Engineer: The target is a DRTGG domain-containing protein from the PVC group, with this sequence: MNLNHLLESARSETLWSTPDLGRAEVRHVIASDLMSDVLMVDIDHPLLLTSLVSDQALRTAHVVGAAGVLIANGKTPPDDMLDLARELGIPLARTPLSKFDAAVALGKALGK

The starting minibinder is: SEEEEEEEEEEEEERAEREEQLEKDFLSLMPYIFEEMEELLEEVEEEEGDDDDSEEIKEIIKEMFRRRLFKLIEKYLRRVERNQ

The predicted pose of the binder on its target:
Amino acid sequence: MNLNHLLESARSETLWSTPDLGRAEVRHVIASDLMSDVLMVDIDHPLLLTSLVSDQALRTAHVVGAAGVLIANGKTPPDDMLDLARELGIPLARTPLSKFDAAVALGKALGK
Amino acid sequence: SEEEEEEEEEEEEERAEREEQLEKDFLSLMPYIFEEMEELLEEVEEEEGDDDDSEEIKEIIKEMFRRRLFKLIEKYLRRVERNQ
Repeated sequence: MNLNHLLESARSETLWSTPDLGRAEVRHVIASDLMSDVLMVDIDHPLLLTSLVSDQALRTAHVVGAAGVLIANGKTPPDDMLDLARELGIPLARTPLSKFDAAVALGKALGK
Repeated sequence: SEEEEEEEEEEEEERAEREEQLEKDFLSLMPYIFEEMEELLEEVEEEEGDDDDSEEIKEIIKEMFRRRLFKLIEKYLRRVERNQ
């Protein structure tokens, strides 16, 4: 599924992206606040769903090759996190939904 | 030609920069991974006390964490190879 369509299913607001990155195919979502578990997942180009508002989430996403990061619970990433997302080339979005509700919405969009 | 040499040099520099950034990101995550292990070891001390049984449990945790760390390093090295 197109990343932009997937993010729309979870009531997302895109904070940084590009047209090409937003058209990337995403088949999997990882919902976690424990980045060591995210690092161990052997999935190509996942969307990382997390409540963690820090550089750690973006650097983890970079190492695993994530298609993007979605921040739950209506949190607003600081400007430094936005700058890092642009530097690493990783789409960053936020949603007012809880991590659980966002995961359910994303799962329904992916037919899980 | 000079143009081909410049293009090759630019490509090599771009690969080096991508690899350096990926290495920095991977290394920056290591302290958090070790902190997770330390928190588990502290929980064992709080629940079991500091005796022979707790030391055996701690050693099992350390061995599990070593294996996990080796897998993380192996996955990272494969990612570096694909980036070239």

Analyst: Nothing here is measured in a lab: every structure is predicted, and each outcome reflects a model's assessment of the interface.

Engineer: What does Arg68Ile do, in the binder's second helix?

Analyst: It ranks about level with the starting design, which remains the template. The edit trades a long, positive side chain for a branched hydrophobic one, but the model cannot place either design on the target with confidence, so there are no reliable contacts to compare.

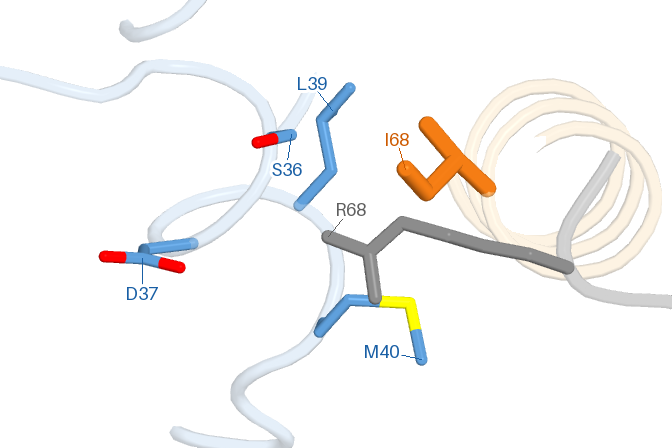
Arg68Ile is shown near target Ser36, Asp37, Leu39 and Met40, with the old side chain gray, the new one orange and the target's residues blue. These views use one predicted model apiece and draw its polar contacts as dashes; a bond that most other predictions lack is treated as absent in the text.

Engineer: How about Gln21Thr and Ile33Met in the first helix, with Leu72Phe in the second?

Analyst: That variant ranks lower and is dropped. It shortens a polar side chain, makes a hydrophobic one more flexible and adds an aromatic ring. With the binder's placement still uncertain, contacts cannot say which change hurts.

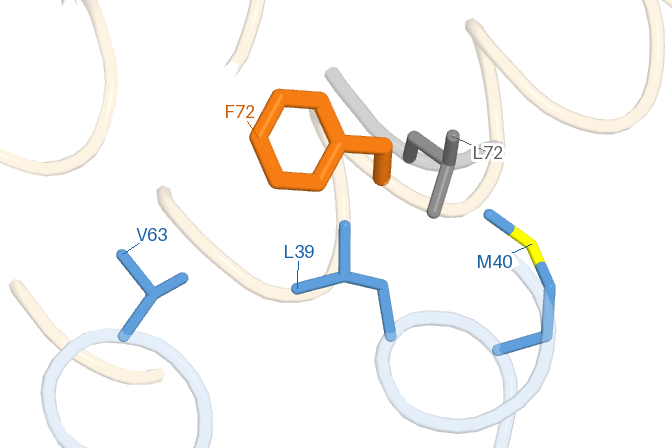
Leu72Phe is shown with target Leu39, Met40 and Val63.

Engineer: And Leu29Lys, Leu72Gly and Lys75Ala together?

Analyst: These also rank lower, so the template stays. Removing both leucines takes away hydrophobic surface, and glycine tends to destabilize a helix. Either could matter, but there is no dependable docked structure to check against.

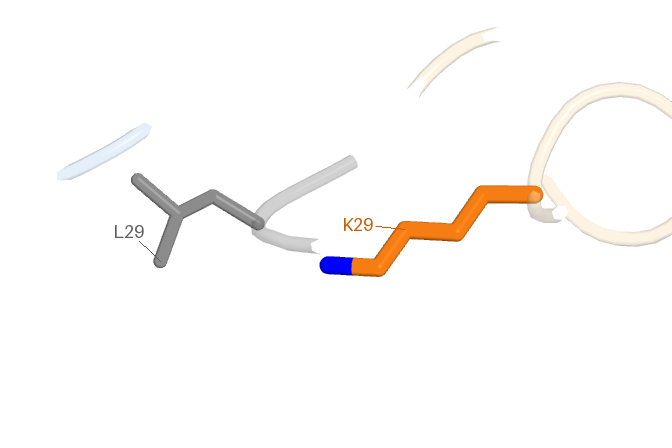
Leu29Lys is shown with the old binder laid onto the new pose and no target residue close enough to draw.

Engineer: What about Leu29Glu alone?

Analyst: It ranks lower and is not kept. Both variants with a charge at binder position 29, one positive and one negative, fall behind. That suggests a preference for a hydrophobic side chain, though the docking remains too uncertain to show why.

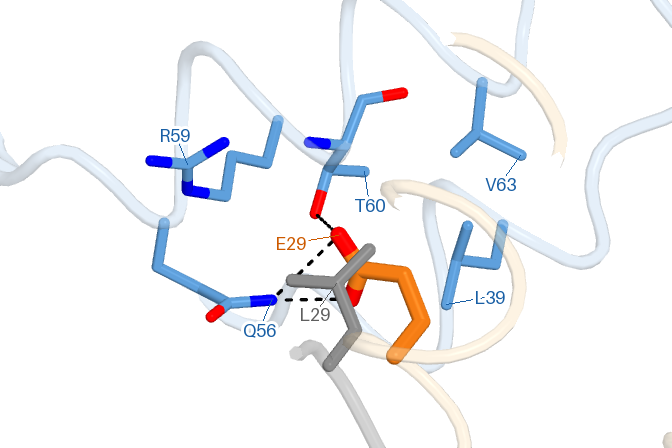
Leu29Glu is shown with target Leu39, Gln56, Arg59, Thr60 and Val63.

Engineer: What happens with Asp25Asn and Lys75His?

Analyst: The pair ranks higher and becomes the template. The model now settles on a definite placement. In the binder's first helix, Asn25 hydrogen-bonds to target Arg59 and His62 and rests against that arginine. In the second, His75 hydrogen-bonds to the backbone of target Leu39 and lies against Met40.

Asparagine can both donate and accept hydrogen bonds, while histidine combines a polar group with a flat packing surface. Each may help anchor its helix, but their contributions cannot be separated.

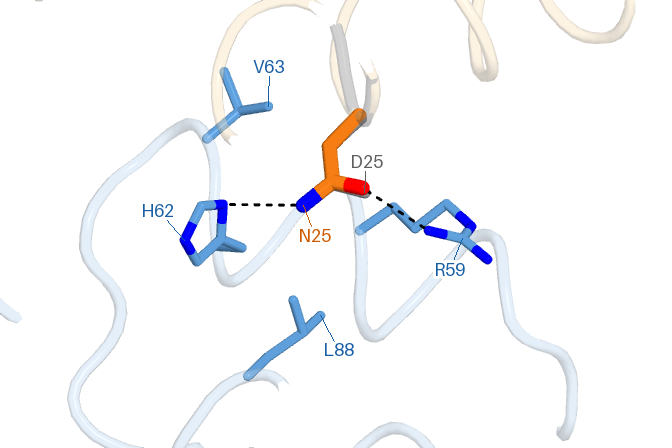
Asp25Asn is shown with target Arg59, His62, Val63 and Leu88.

Engineer: How do Gln21Leu, Tyr32Asp and Glu35Ala fare, all in the first helix?

Analyst: They rank higher, and all are carried forward. Binder Gln21 lies against target His62 and Leu88, whereas Leu21 meets Glu87 and Leu88, plausibly a better hydrophobic match for that leucine. Binder position 32 touches target Gln56 as either residue, and position 35 has no lasting contact.

Elsewhere, binder Ile33 gains packing with target Leu39, and binder Glu36 gains a hydrogen bond to target Gln56. The benefit may therefore come partly from how the whole helix sits.

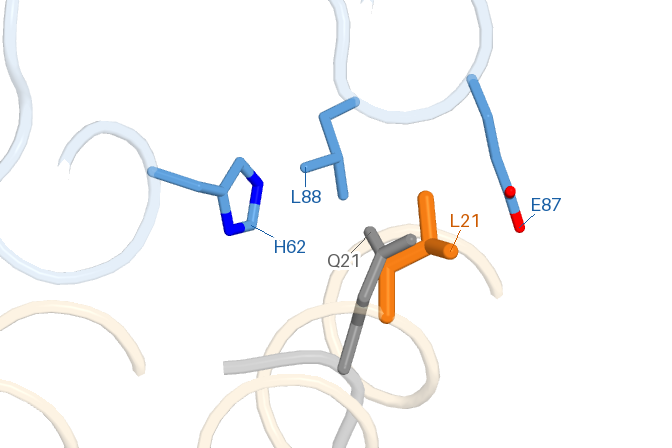
Gln21Leu is shown with target His62, Glu87 and Leu88.

Engineer: What does Arg79Gln do in the second helix?

Analyst: The ranking is essentially unchanged, and the template keeps its arginine. Binder Arg79 hydrogen-bonds to the backbone of target His62, while the shorter, neutral glutamine leans on target Val63. Either the contacts are a fair trade or neither matters much.

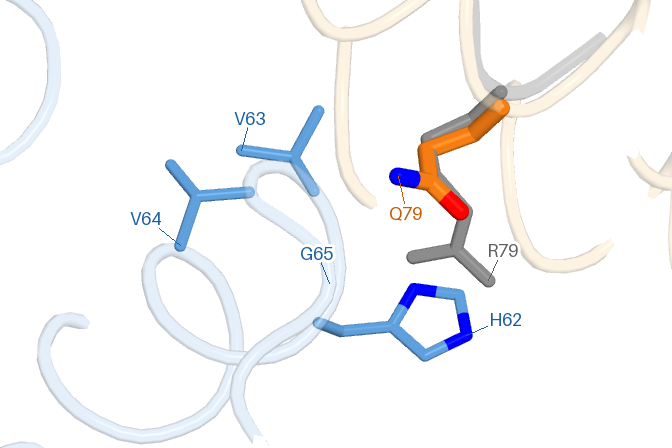
Arg79Gln is shown with target His62, Val63, Val64 and Gly65.

Engineer: And Leu21Phe, Glu36Leu and Arg68Glu?

Analyst: This variant ranks far lower and is discarded. The model no longer knows where to put the binder. In the template, binder Arg68 forms a salt bridge with target Asp37 and packs against Ser36 and Met40, so glutamate would set one negative charge near another.

Leucine also cannot make binder Glu36's hydrogen bonds to target Ser36 and Gln56, and phenylalanine may crowd Leu21's place beside target Glu87 and Leu88. Any of these could contribute.

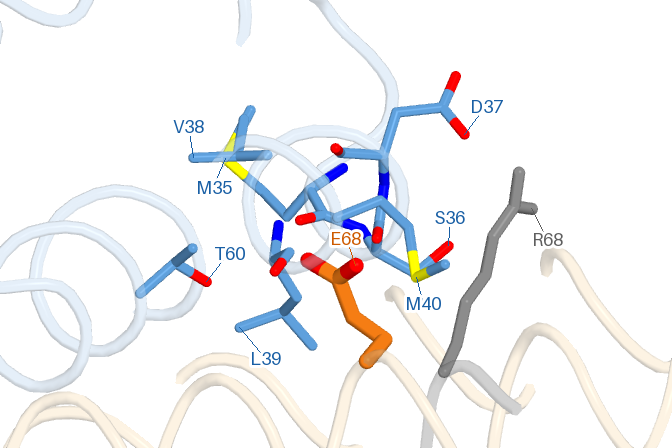
Arg68Glu is shown with the variant laid onto the earlier design's pose, near target Met35, Ser36, Asp37, Val38, Leu39, Met40 and Thr60.

Engineer: What about Arg68Lys by itself?

Analyst: Lysine ranks higher and enters the template. It retains arginine's salt bridge to target Asp37 and its packing against Ser36 and Met40, and adds a hydrogen bond to Ser36. Its smaller charged tip probably fits between the serine and aspartate more readily. The gain comes despite binder Glu36 losing its hydrogen bond to target Gln56.

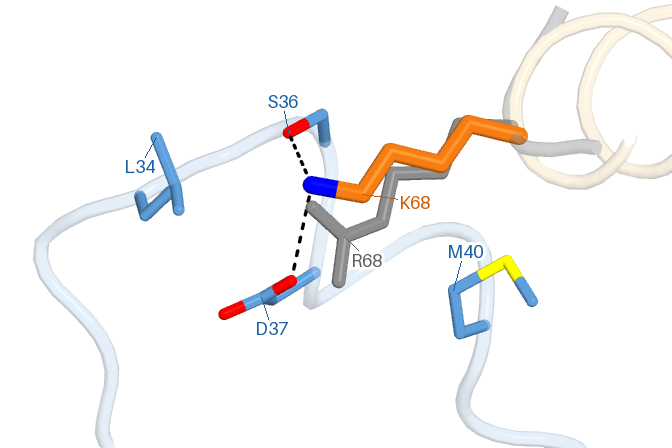
Arg68Lys is shown with target Leu34, Ser36, Asp37 and Met40.

Engineer: How does the combination of Leu21Phe, Asn25Thr and Ser28Asn do?

Analyst: It ranks far lower, with no reliable placement, and the template stands. Threonine is shorter and branched, so it may be unable to reproduce binder Asn25's hydrogen bonds to target Arg59 and His62. Binder Ser28 only grazes that arginine, and Leu21 rests on target Glu87. Leu21Phe appears in both steep falls so far, but always alongside other suspects.

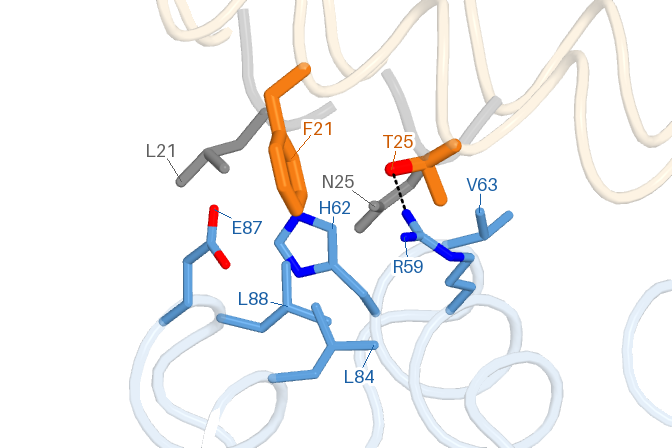
Asn25Thr and Leu21Phe are shown with target Arg59, His62, Val63, Leu84, Glu87 and Leu88.

Engineer: What about Lys71Arg, in the second helix?

Analyst: It ranks about the same, so lysine stays. Both side chains lie against target Leu39 and Met40, and arginine adds a hydrogen bond to the Leu39 backbone. Binder Leu21 and Leu22 also pick up contacts with target Leu88 and Val63, respectively. The contacts don't explain why these additions bring no clear gain.

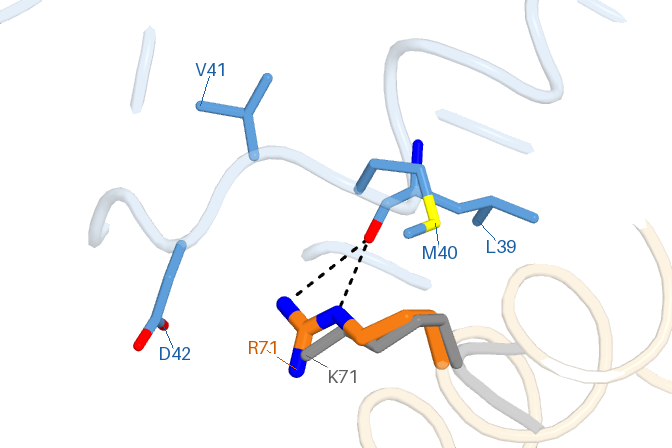
Lys71Arg is shown with target Leu39, Met40, Val41 and Asp42.

Engineer: And Asn25Gln, Glu36Tyr and Lys68Leu?

Analyst: Together they rank far lower and are dropped. The docking becomes uncertain again. Leucine cannot supply binder Lys68's salt bridge to target Asp37 or its hydrogen bond to Ser36. Glutamine keeps Asn25's amide but extends it, perhaps too far for target Arg59 and His62. Tyrosine puts a bulky ring where binder Glu36 touches target Leu34 and hydrogen-bonds to Ser36. The blame cannot be divided among them.

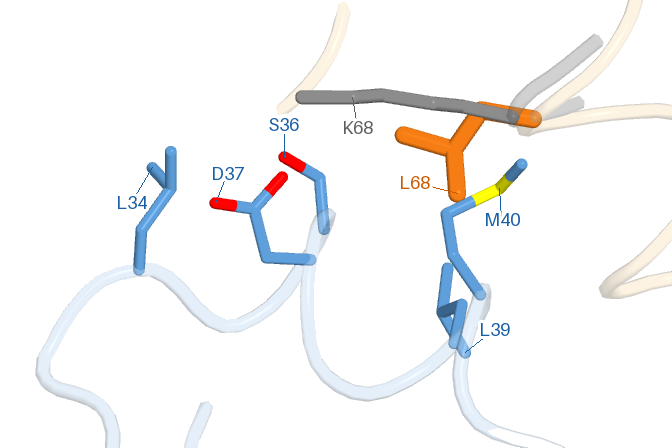
Lys68Leu is shown with the variant laid onto the earlier design's pose, near target Leu34, Ser36, Asp37, Leu39 and Met40.

Engineer: What comes of Lys68Ile with His75Lys?

Analyst: The variant ranks far lower and is set aside. Binder Ile68 still touches target Ser36, but the hydrogen bond, the Asp37 salt bridge and the Met40 packing are gone. Binder Glu36 loses its bond to that serine too.

At binder position 75, lysine gives up histidine's contacts with target Leu39 and Val63. It keeps Val64, hydrogen-bonds to the Val41 backbone and forms a salt bridge with Asp42. Those new contacts, and one between binder Leu21 and target Leu88, apparently fail to compensate. Isoleucine at 68 makes little difference in the starting design, perhaps because there is no settled interface to disrupt.

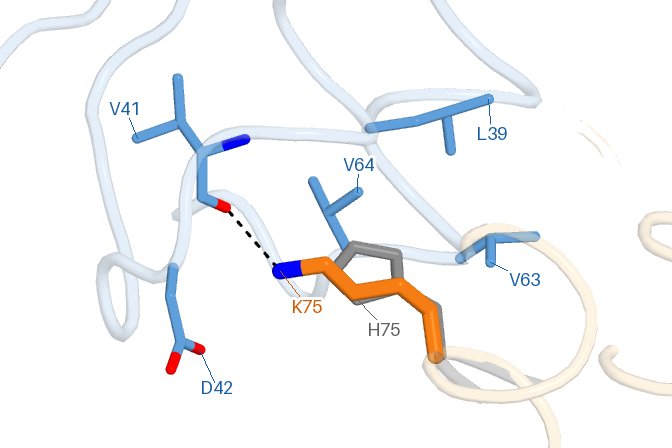
His75Lys is shown with target Leu39, Val41, Asp42, Val63 and Val64.

Engineer: How about Lys71Leu?

Analyst: Leucine ranks lower, so the template keeps Lys71. Both pack against target Leu39 and Met40, though the edit costs binder Leu72 its contact with target Val63. Since arginine is tolerated, the position may prefer a long, flexible chain with a positive tip. Hydrophobic neighbors do not guarantee that a hydrophobic replacement helps.

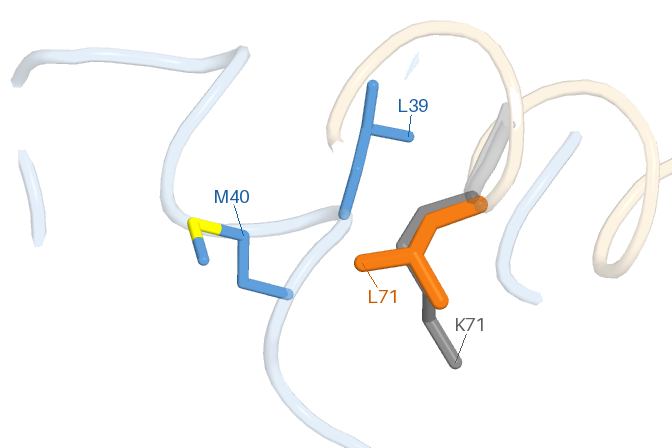
Lys71Leu is shown with target Leu39 and Met40.

Engineer: What do Glu12Lys, Ile33Leu and Arg79Gln do together?

Analyst: They rank higher and form the new template. Binder position 12 has no persistent target contact either way, and position 33 shifts from brushing target Leu39 to brushing Ser36. Binder Gln79 keeps arginine's packing on target Val63 but loses the bond to the His62 backbone, while binder Leu21 regains target Leu88.

These small shifts don't clearly explain the gain. Arg79Gln alone is neutral in an earlier template, so the other edits or the combination may be responsible.

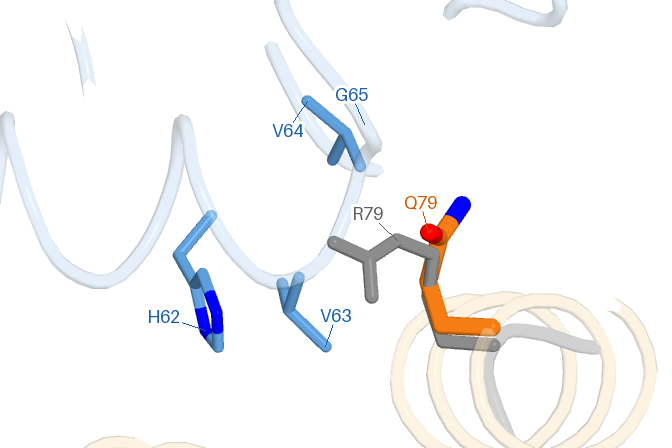
Arg79Gln is shown with target His62, Val63, Val64 and Gly65.

Engineer: And Ser28Ile, Glu39Gln and Leu69Arg?

Analyst: This set ranks higher and is kept. Where binder Ser28 only skims target Arg59, isoleucine packs against it, plausibly using the arginine's hydrocarbon stem. Binder positions 39 and 69 make no sustained target contact before or after, though indirect effects are possible.

There are apparent costs: binder Lys24 comes close to the like-charged target Arg59, binder Asp32 leaves target Gln56, and binder Leu72 leaves target Val63. Ile28 is the most visible explanation for the gain, but it is never tested alone.

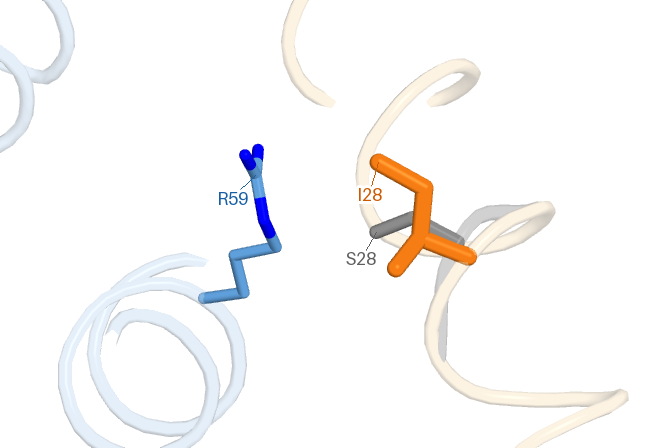
Ser28Ile is shown with target Arg59.

Engineer: Which design comes out best overall?

Analyst: That last variant, which ranks far higher than the start and has a confidently predicted interface. It carries Glu12Lys, Gln21Leu, Asp25Asn, Ser28Ile, Tyr32Asp, Ile33Leu, Glu35Ala, Glu39Gln, Arg68Lys, Leu69Arg, Lys75His and Arg79Gln.

Its sequence is: SEEEEEEEEEEKEERAEREELLEKNFLILMPDLFAEMEQLLEEVEEEEGDDDDSEEIKEIIKEMFRRKRFKLIEHYLRQVERNQ

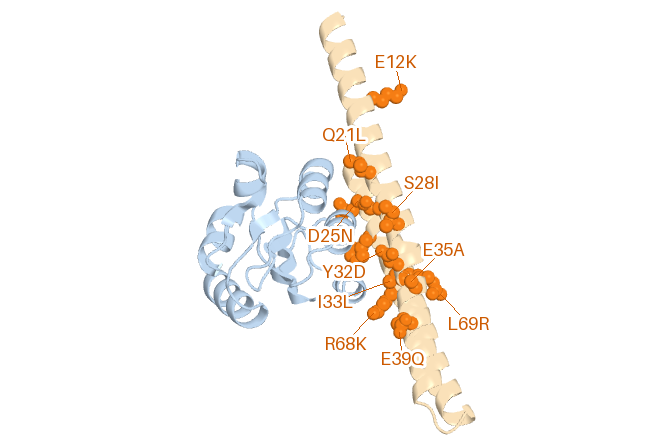
The whole final complex is shown with the target pale blue, the binder pale orange and side chains that differ from the start as orange spheres.

Engineer: So what does this target want from a binder?

Analyst: The predictions favor hydrophobic packing around target Leu39, Met40 and Val63, flanked by well-placed polar contacts. On the binder's first helix, they favor a short amide, Asn25, for target Arg59 and His62. Aliphatic side chains surround it: Leu21 against target Glu87 and Leu88, Leu22 against His62, Ile28 and Leu29 against Arg59, and Leu33 against Leu39. Binder Glu36 adds a hydrogen bond to target Ser36.

On the second helix, the clearest preference is Lys68, which reaches target Ser36 and Asp37. Binder position 71 takes lysine or arginine, Leu72 covers target Leu39, and His75 bonds to that leucine's backbone while packing against Val63 and Val64. Binder Arg78 and Arg82 pair with target Asp42 and Asp44, though neither is tested by an edit.

The predictions argue against a charge at binder position 29 and leucine at 71. Less certainly, because the edits come in groups, they also discourage phenylalanine at 21, replacing Asn25 or His75, large hydrophobic residues at 36, and an acidic or hydrophobic residue at 68.